Student: The target is a four-helix bundle copper-binding protein from Bacillales, with this sequence: MNGHLEEVYEALEDCLRACNQCYEACLNEEDPAHMRDCIRSDRECADMCEMAMKAVLTNSPNMKEILRLCGEISRSCGEECESHKHDHCQACAESCRTCSELCLAYAN

The starting design is a 63-residue minibinder: MTEEEMREKLIAYARSDEFKKRYKSDIEPEAFANAFVAFFKRHYGLAALQEWLERNFGIRDDN

Co-folded model of the target and the binder:
Amino acid sequence: MNGHLEEVYEALEDCLRACNQCYEACLNEEDPAHMRDCIRSDRECADMCEMAMKAVLTNSPNMKEILRLCGEISRSCGEECESHKHDHCQACAESCRTCSELCLAYAN
Amino acid sequence: MTEEEMREKLIAYARSDEFKKRYKSDIEPEAFANAFVAFFKRHYGLAALQEWLERNFGIRDDN
């Protein structure tokens, strides 16, 4: 795996971790219904990052298309999480932004 | 759902207002759907694709 893809993979790992942590933290809030959109976005982005990591590790013929979608999904998740003031949401938004930037730079 | 049904529904979703609003994206729907289906067939199988579509995109079997 070259250095550019290695950076993409590390960003995917960080984003997967942050989205799963944010997902669980949102579910443990006193009013999880208030966090419904964030919860949905975190789950979707985590699932997508896991797929993208497999695509990179297997040098998939579809890698660019998968990374392009991952970049779009993580951007959407980052925007949703940034709209919430909780620390776990802000941390997740930062990881999602980095992931989106690297995925799209590689895929475009 | 069959593979063809899932591909068609994924193309329709990628063209939908919901998808464009949620992701603000110009992803080419047919290229995206073909890549997504091929990726799942290669690594996870079509049952996993159906489950992923339902969970994340709300795409469900009509039958």

How does it sit on the target?

Tutor: Every structure and outcome here is a computed prediction, with no binding measurement behind it. The binder's third helix lays Phe32, Phe36, Phe39 and Phe40 across a hydrophobic patch around target Met51, Ile66 and Leu69. From the fourth helix, Trp52 also reaches target Met51, while Arg55 and Asn56 meet target Asp47. Binder Arg22 and Tyr23, in the second helix, engage target Glu44, and the following loop runs past target Glu72 and Glu79. This is our first template, and only a mutant that improves on the template replaces it.

Student: What does R42E do?

Tutor: Predicted affinity is higher. Binder Arg42, in the third helix, has no stable partner, whereas glutamate accepts a hydrogen bond from Ser60 in a target loop. Next door, binder His43 gains a hydrogen bond to target Thr58. R42E joins the template.

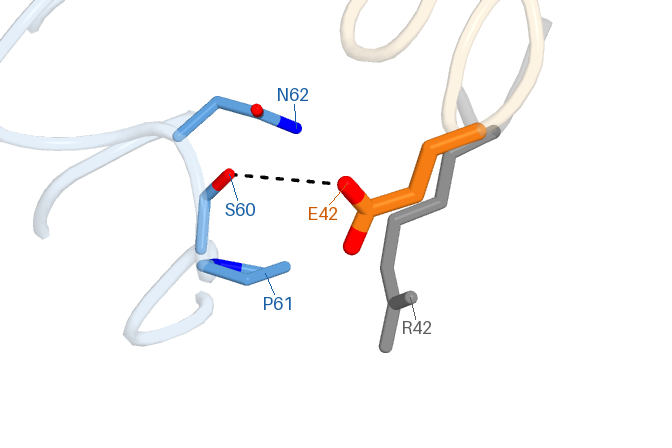
R42E near target Ser60, Pro61 and Asn62, with the old side chain gray, the new one orange and target residues blue. Dashes in these pictures mark polar contacts in a single prediction; some don't hold up in repeat predictions, and the text doesn't count them.

Student: And W52F?

Tutor: That reduces predicted binding. Binder Trp52 spans target Asp47, Met48 and Met51, but phenylalanine reaches only Met51. Binder Phe36 picks up target Met48, apparently without making up for the broader ring.

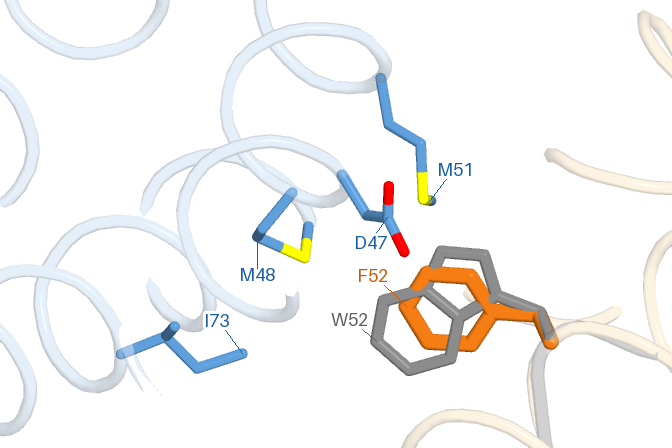
W52F with target Asp47, Met48, Met51 and Ile73.

Student: What about A31P/F36V/E42D, all in the third helix?

Tutor: Predicted binding is essentially unchanged. Proline gives up a faint contact with target Glu65, valine loses target Met51 and only grazes Leu69, and aspartate trades the bond to target Ser60 for a brush with Asn62. New contacts from binder Lys24 and Ser25 may compensate. The template stays.

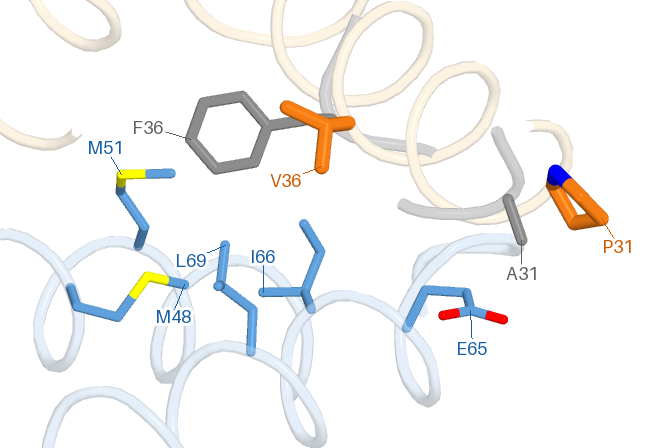
F36V and A31P with target Met51, Glu65, Ile66 and Leu69.

Student: How does A35Y fare?

Tutor: Its predicted affinity is lower. Binder Ala35 rests against target Asn62 and Glu65, and tyrosine adds Ile66. However, binder Lys24 loses its salt bridge to target Glu79, and binder Ile27 leaves target Leu69 and Glu72. The extra bulk may displace the binder's loop.

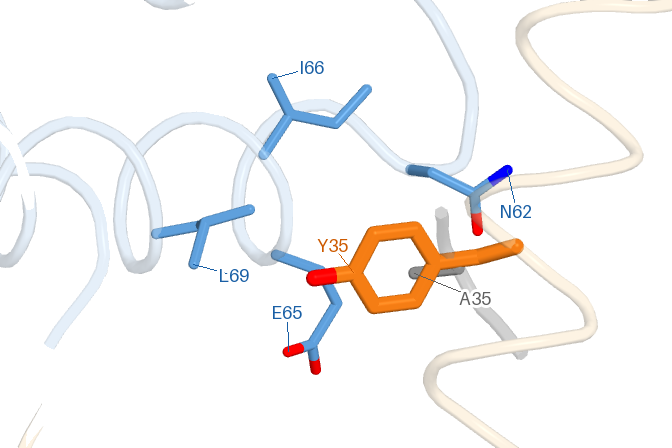
A35Y with target Asn62, Glu65, Ile66 and Leu69.

Student: What happens with Y23M/A31N/A35Y?

Tutor: Predicted binding is sharply reduced, and the mutant cannot be placed reliably on the target. In the template, binder Tyr23 hydrogen-bonds to target Glu44 and lies against Ile73 and Ser76. Losing its ring and hydroxyl could hurt, but A35Y is already unfavorable alone, and the share due to A31N is unknown.

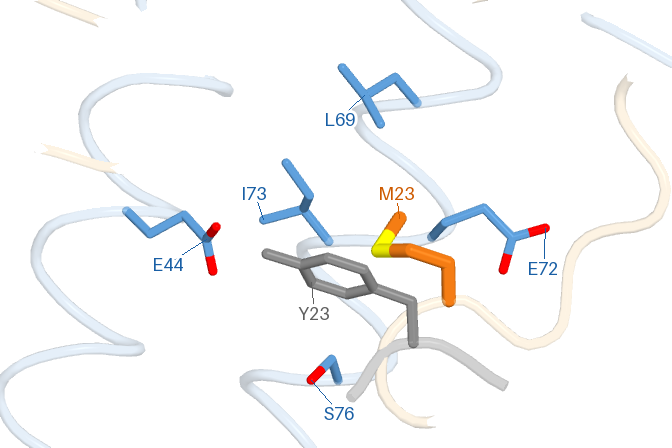
Y23M laid onto the template's pose, with target Glu44, Glu72, Ile73 and Ser76.

Student: And H43D?

Tutor: Predicted affinity is much lower. Binder His43 leans on target Lys54 and Thr58 and hydrogen-bonds to the latter. Aspartate stays with Lys54, adding a backbone hydrogen bond, but loses Thr58, and binder Phe39 slips off that lysine. A negative charge beside lysine seems a poor exchange for histidine's fit.

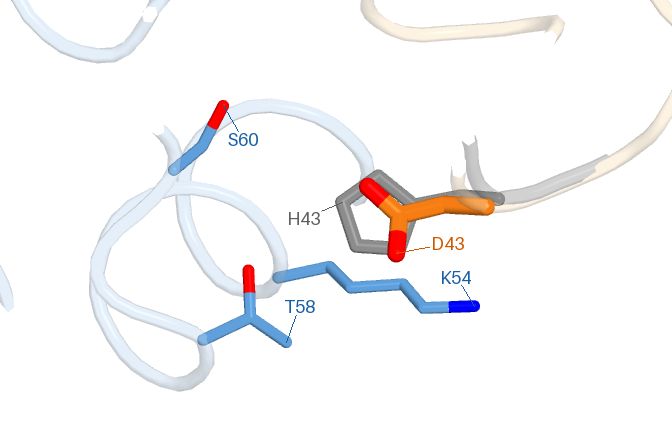
H43D with target Lys54, Thr58 and Ser60.

Student: What does A31Y/F40K/N56R give?

Tutor: A large drop in predicted binding, with no trustworthy arrangement to read contacts from. Lysine brings a charge where binder Phe40 meets hydrophobic target Met51, arginine replaces the asparagine bonded to target Asp47, and tyrosine adds bulk near target Glu65. Any of these could contribute.

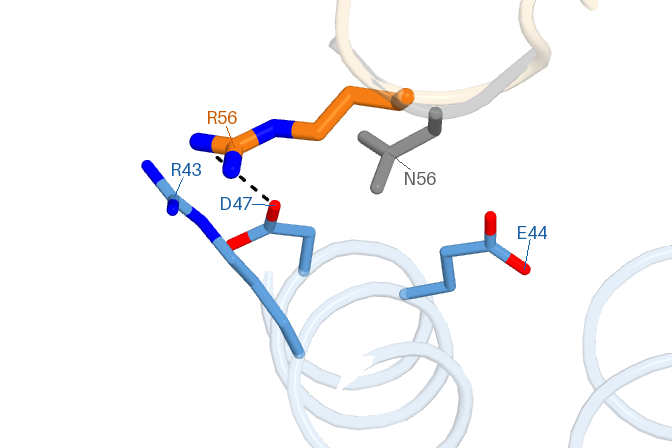
N56R with target Arg43, Glu44 and Asp47.

Student: How about F36L?

Tutor: It lowers predicted affinity. Binder Phe36 bridges target Met51 and Leu69, while leucine only skims Ile66 and Leu69. Binder Tyr23 also loses its hold on target Glu44. In this setting, hydrophobic character alone seems insufficient.

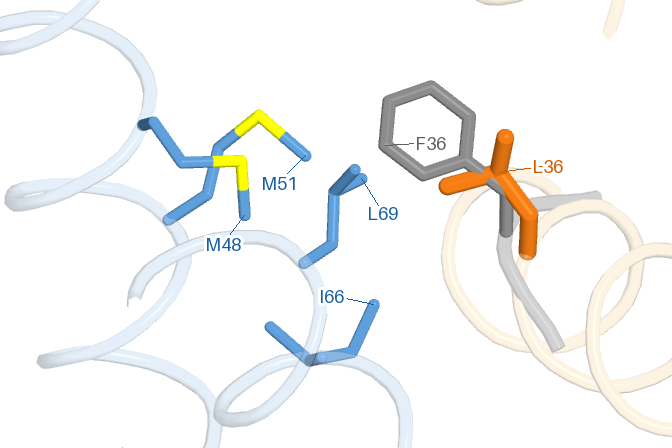
F36L with target Met48, Met51, Ile66 and Leu69.

Student: And N56Y?

Tutor: Predicted binding is improved. Like asparagine, binder Tyr56 touches target Glu44 and hydrogen-bonds to Asp47, but it also lies against target Arg43 and Asp47. Charged side chains have carbon stems that a ring can cover, which plausibly helps. Elsewhere, binder Lys24 and Ser25 gain hydrogen bonds to target Glu72, while binder Arg22 and Tyr23 lose theirs to target Ser76 and Glu44. The template now carries R42E/N56Y.

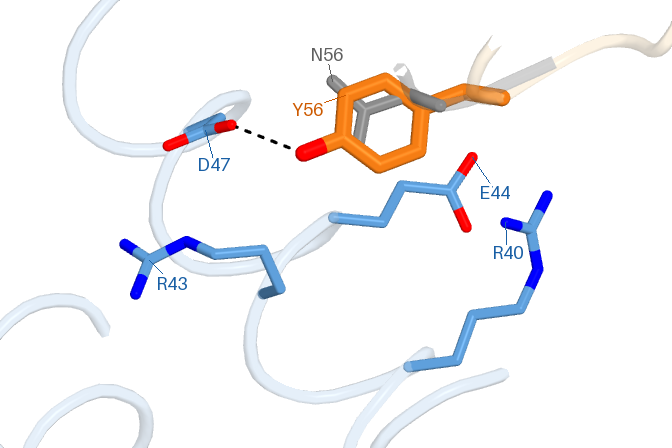
N56Y with target Arg40, Arg43, Glu44 and Asp47.

Student: What does F36M do?

Tutor: Predicted affinity is lower. Methionine keeps target Leu69 but loses Met51, so the flexible chain appears to cover this patch less well than the ring does in this template.

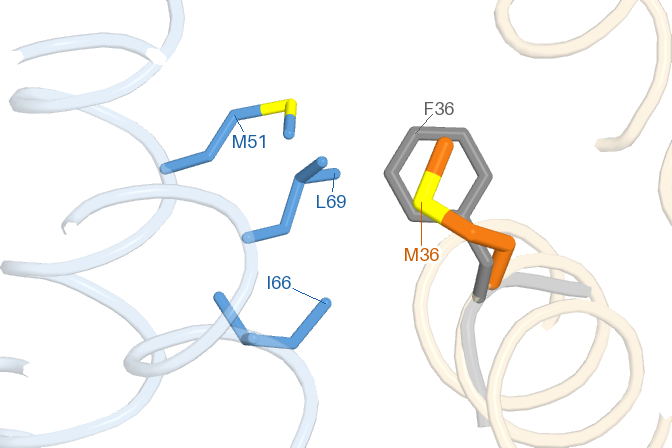
F36M with target Met51, Ile66 and Leu69.

Student: And A31L?

Tutor: There is no real change in predicted binding. Leucine, like alanine, only brushes target Glu65, and the mutation is not kept.

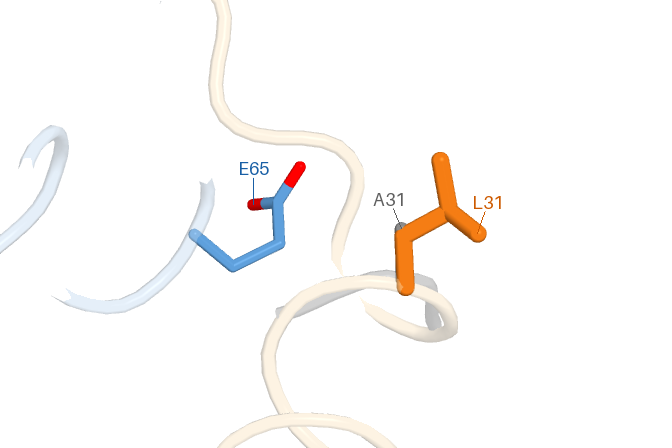
A31L with target Glu65.

Student: What about E5Q/W52F/Y56N?

Tutor: Predicted binding is greatly reduced. Binder position 5, in the first helix, has no lasting contact either way. Binder Phe52 loses target Met48, and Asn56 loses target Arg43, although binder Arg55 gains bonds to target Arg43 and Asp47. Both smaller residues are the poorer choice in single comparisons, so their costs probably combine.

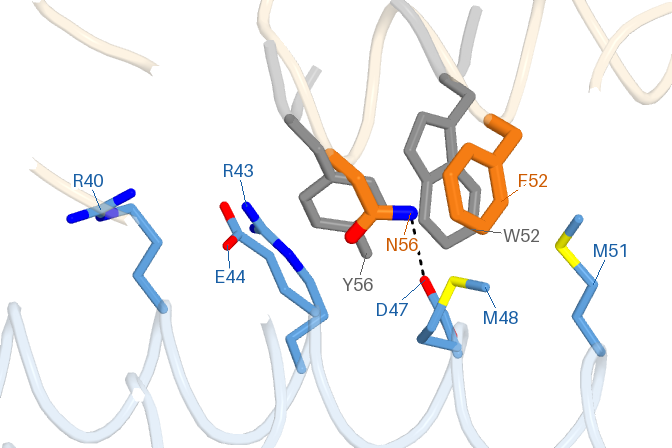
Y56N and W52F with target Arg43, Glu44, Asp47, Met48 and Met51.

Student: How does V37T fare?

Tutor: Predicted affinity stays about level. Although binder position 37 is in the third helix, neither side chain engages the target steadily. The template keeps valine.

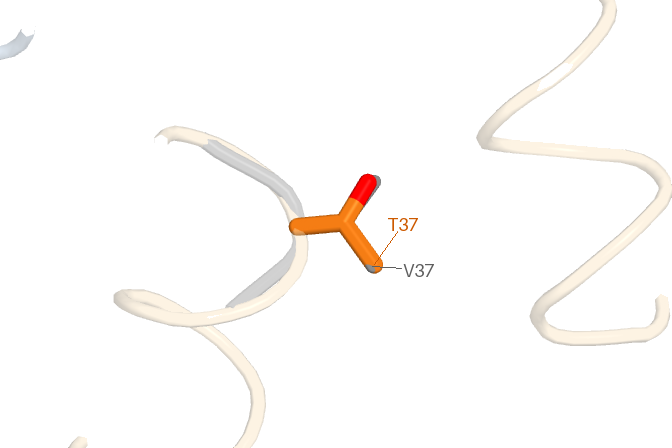
V37T, with no target residue close enough to be drawn.

Student: And S25N/F40W/Y44I?

Tutor: This mutant has far lower predicted affinity, which the contacts do not explain. Binder Asn25 still bonds to target Glu72, Trp40 still meets target Met51, and Ile44 still touches target Met51 and Lys54. No single mutation can be blamed.

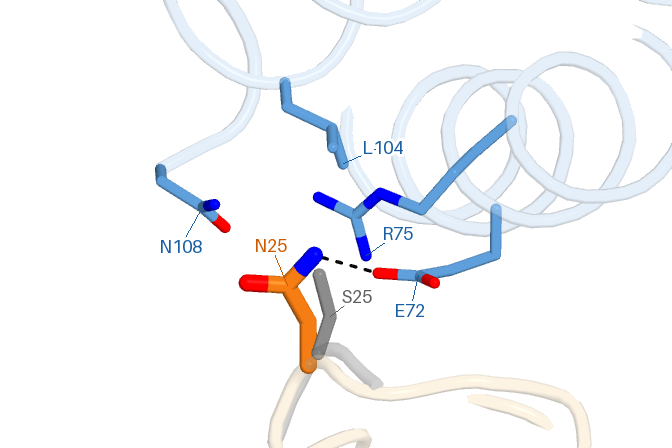
S25N with target Glu72, Arg75, Leu104 and Asn108.

Student: What happens with Y44W?

Tutor: Predicted binding falls steeply. Binder Tyr44 lies against target Met51 and Lys54, and tryptophan keeps only Met51. Hydrogen bonds also shift from the binder's loop to its second helix. The larger ring may fit poorly beside the lysine and alter how the binder sits.

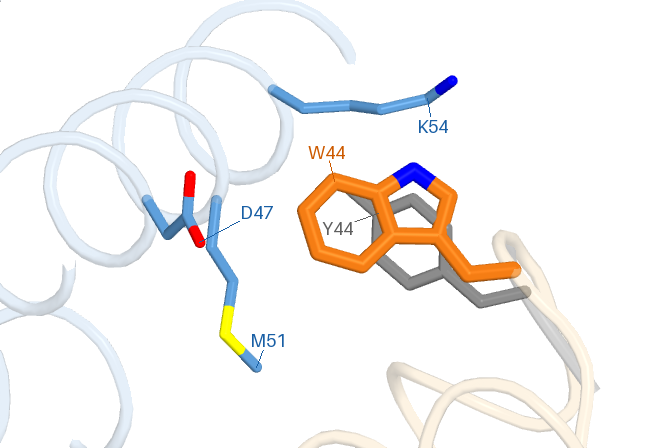
Y44W with target Asp47, Met51 and Lys54.

Student: And F36G?

Tutor: Predicted affinity is much lower. Glycine loses both target Met51 and Leu69, and binder Phe39 loses target Lys54. Removing the side chain probably leaves a cavity, and glycine may loosen the helix too.

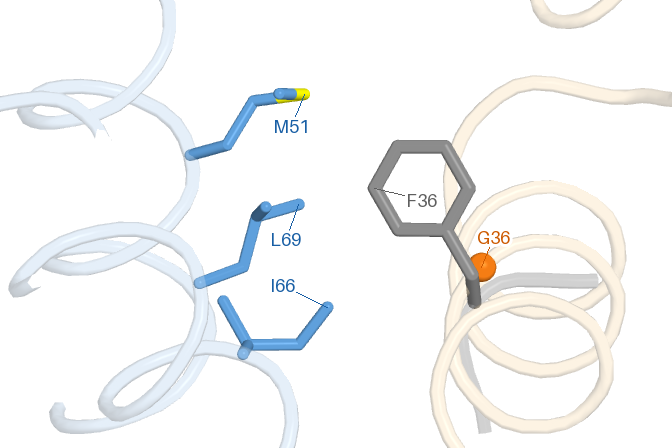
F36G with target Met51, Ile66 and Leu69.

Student: What does A38Q/F39M/Y56F give?

Tutor: Strongly reduced predicted binding. Binder position 38 only grazes target Asn62 either way. Binder Met39 keeps target Met51, Ala55 and Ile66 but loses Lys54 and Ser60. Binder Phe56 lies along target Arg40, Arg43 and Glu44, with no hydroxyl to bond to Asp47. Both losses are plausible causes, but their effects cannot be separated.

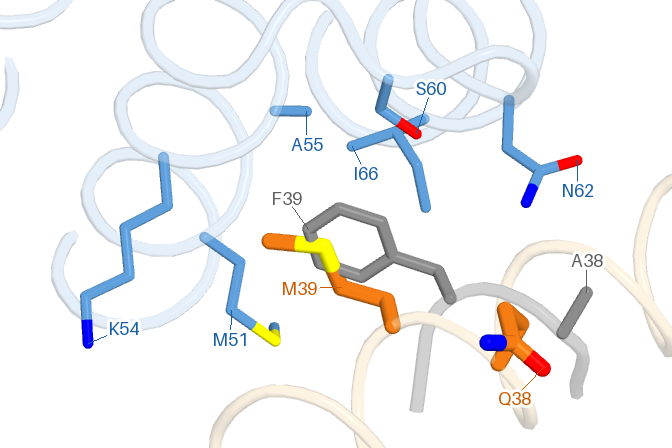
F39M and A38Q with target Met51, Lys54, Ala55, Ser60, Asn62 and Ile66.

Student: How about E28D/F32L/F36M?

Tutor: Predicted affinity is higher, and all three mutations enter the template. Binder Asp28, in the loop, has no steady contact, just like glutamate before it. Binder Leu32 and Met36 both keep target Leu69, but position 36 loses target Met51. Binder Arg22 and Tyr23 regain hydrogen bonds to target Ser76 and Glu44, while the loop loses backbone bonds to target Glu72. Since F36M alone is unfavorable, its companions may let the binder settle differently, though the contacts give no clear cause.

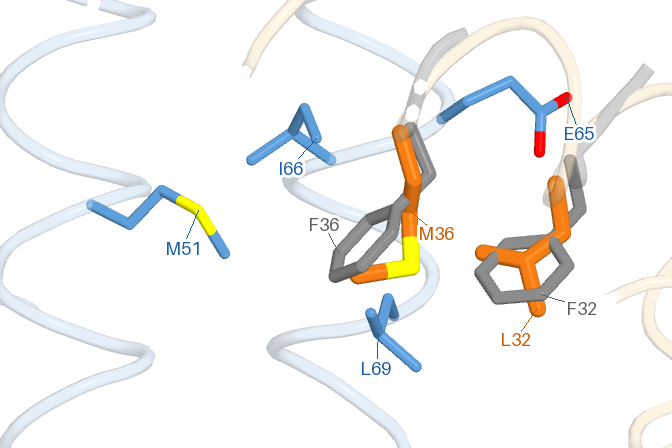
F36M and F32L with target Met51, Glu65, Ile66 and Leu69.

Student: And K24H/A35T/Y56G?

Tutor: Predicted binding is heavily reduced. Histidine loses the salt bridge to target Glu79, and threonine trades target Asn62 for Ile66. Glycine gives up tyrosine's broad contact and its bond to target Asp47, merely skimming Arg40 and Glu44. That fits the value of binder Tyr56, although the other mutations may share the cost.

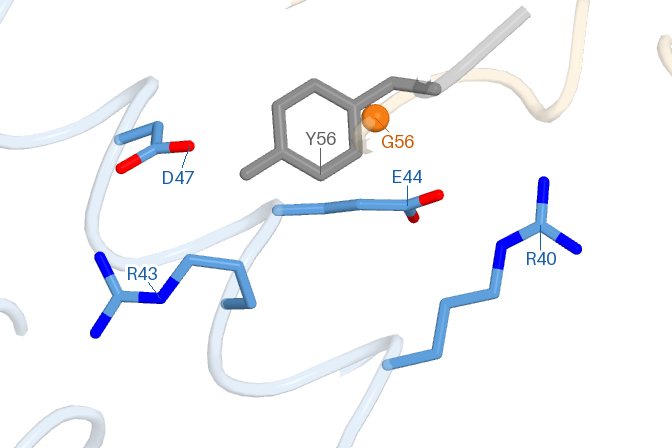
Y56G with target Arg40, Arg43, Glu44 and Asp47.

Student: Which design is best overall?

Tutor: The template carrying E28D/F32L/F36M/R42E/N56Y, whose predicted affinity is far higher than the starting design's and whose interface is modelled with confidence. Its sequence is: MTEEEMREKLIAYARSDEFKKRYKSDIDPEALANAMVAFFKEHYGLAALQEWLERYFGIRDDN

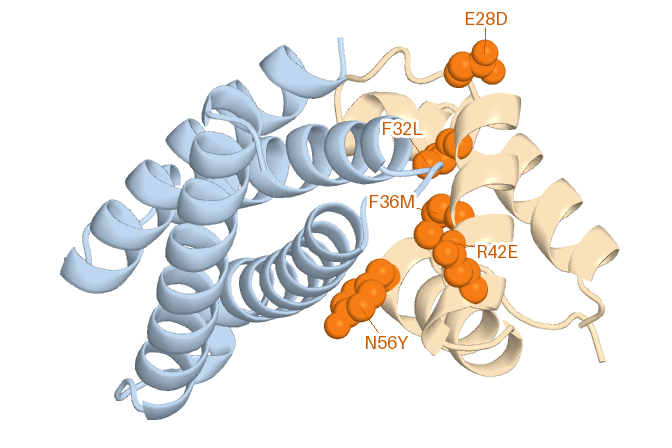
The whole final complex, with the target pale blue, the binder pale orange and side chains that differ from the start as orange spheres.

Student: So what does this target want from a binder?

Tutor: The predictions favor hydrophobic cover over target Met51, Ile66 and Leu69. Single mutations support binder Trp52, Tyr44 and His43, while the case for Phe39 and Phe40 rests on contacts and combined mutants. Binder positions 32 and 36 are best chosen together: phenylalanine beats each single replacement tried at 36, yet methionine serves alongside Leu32 and Asp28.

Around that core, they favor tyrosine at binder position 56, covering target Arg43 and Glu44 and bonding to Asp47. Glutamate is preferred to arginine at binder position 42, although its bond to target Ser60 does not persist in the final design. Binder Arg22, Tyr23, Lys24 and Ser25 supply polar partners for target Glu44, Glu72 and Glu79, while positions 31 and 37 tolerate leucine and threonine, respectively.

On the binder, the predictions argue against tyrosine's bulk at 35, glycine at 36, aspartate at 43, tryptophan at 44 and a smaller ring at 52.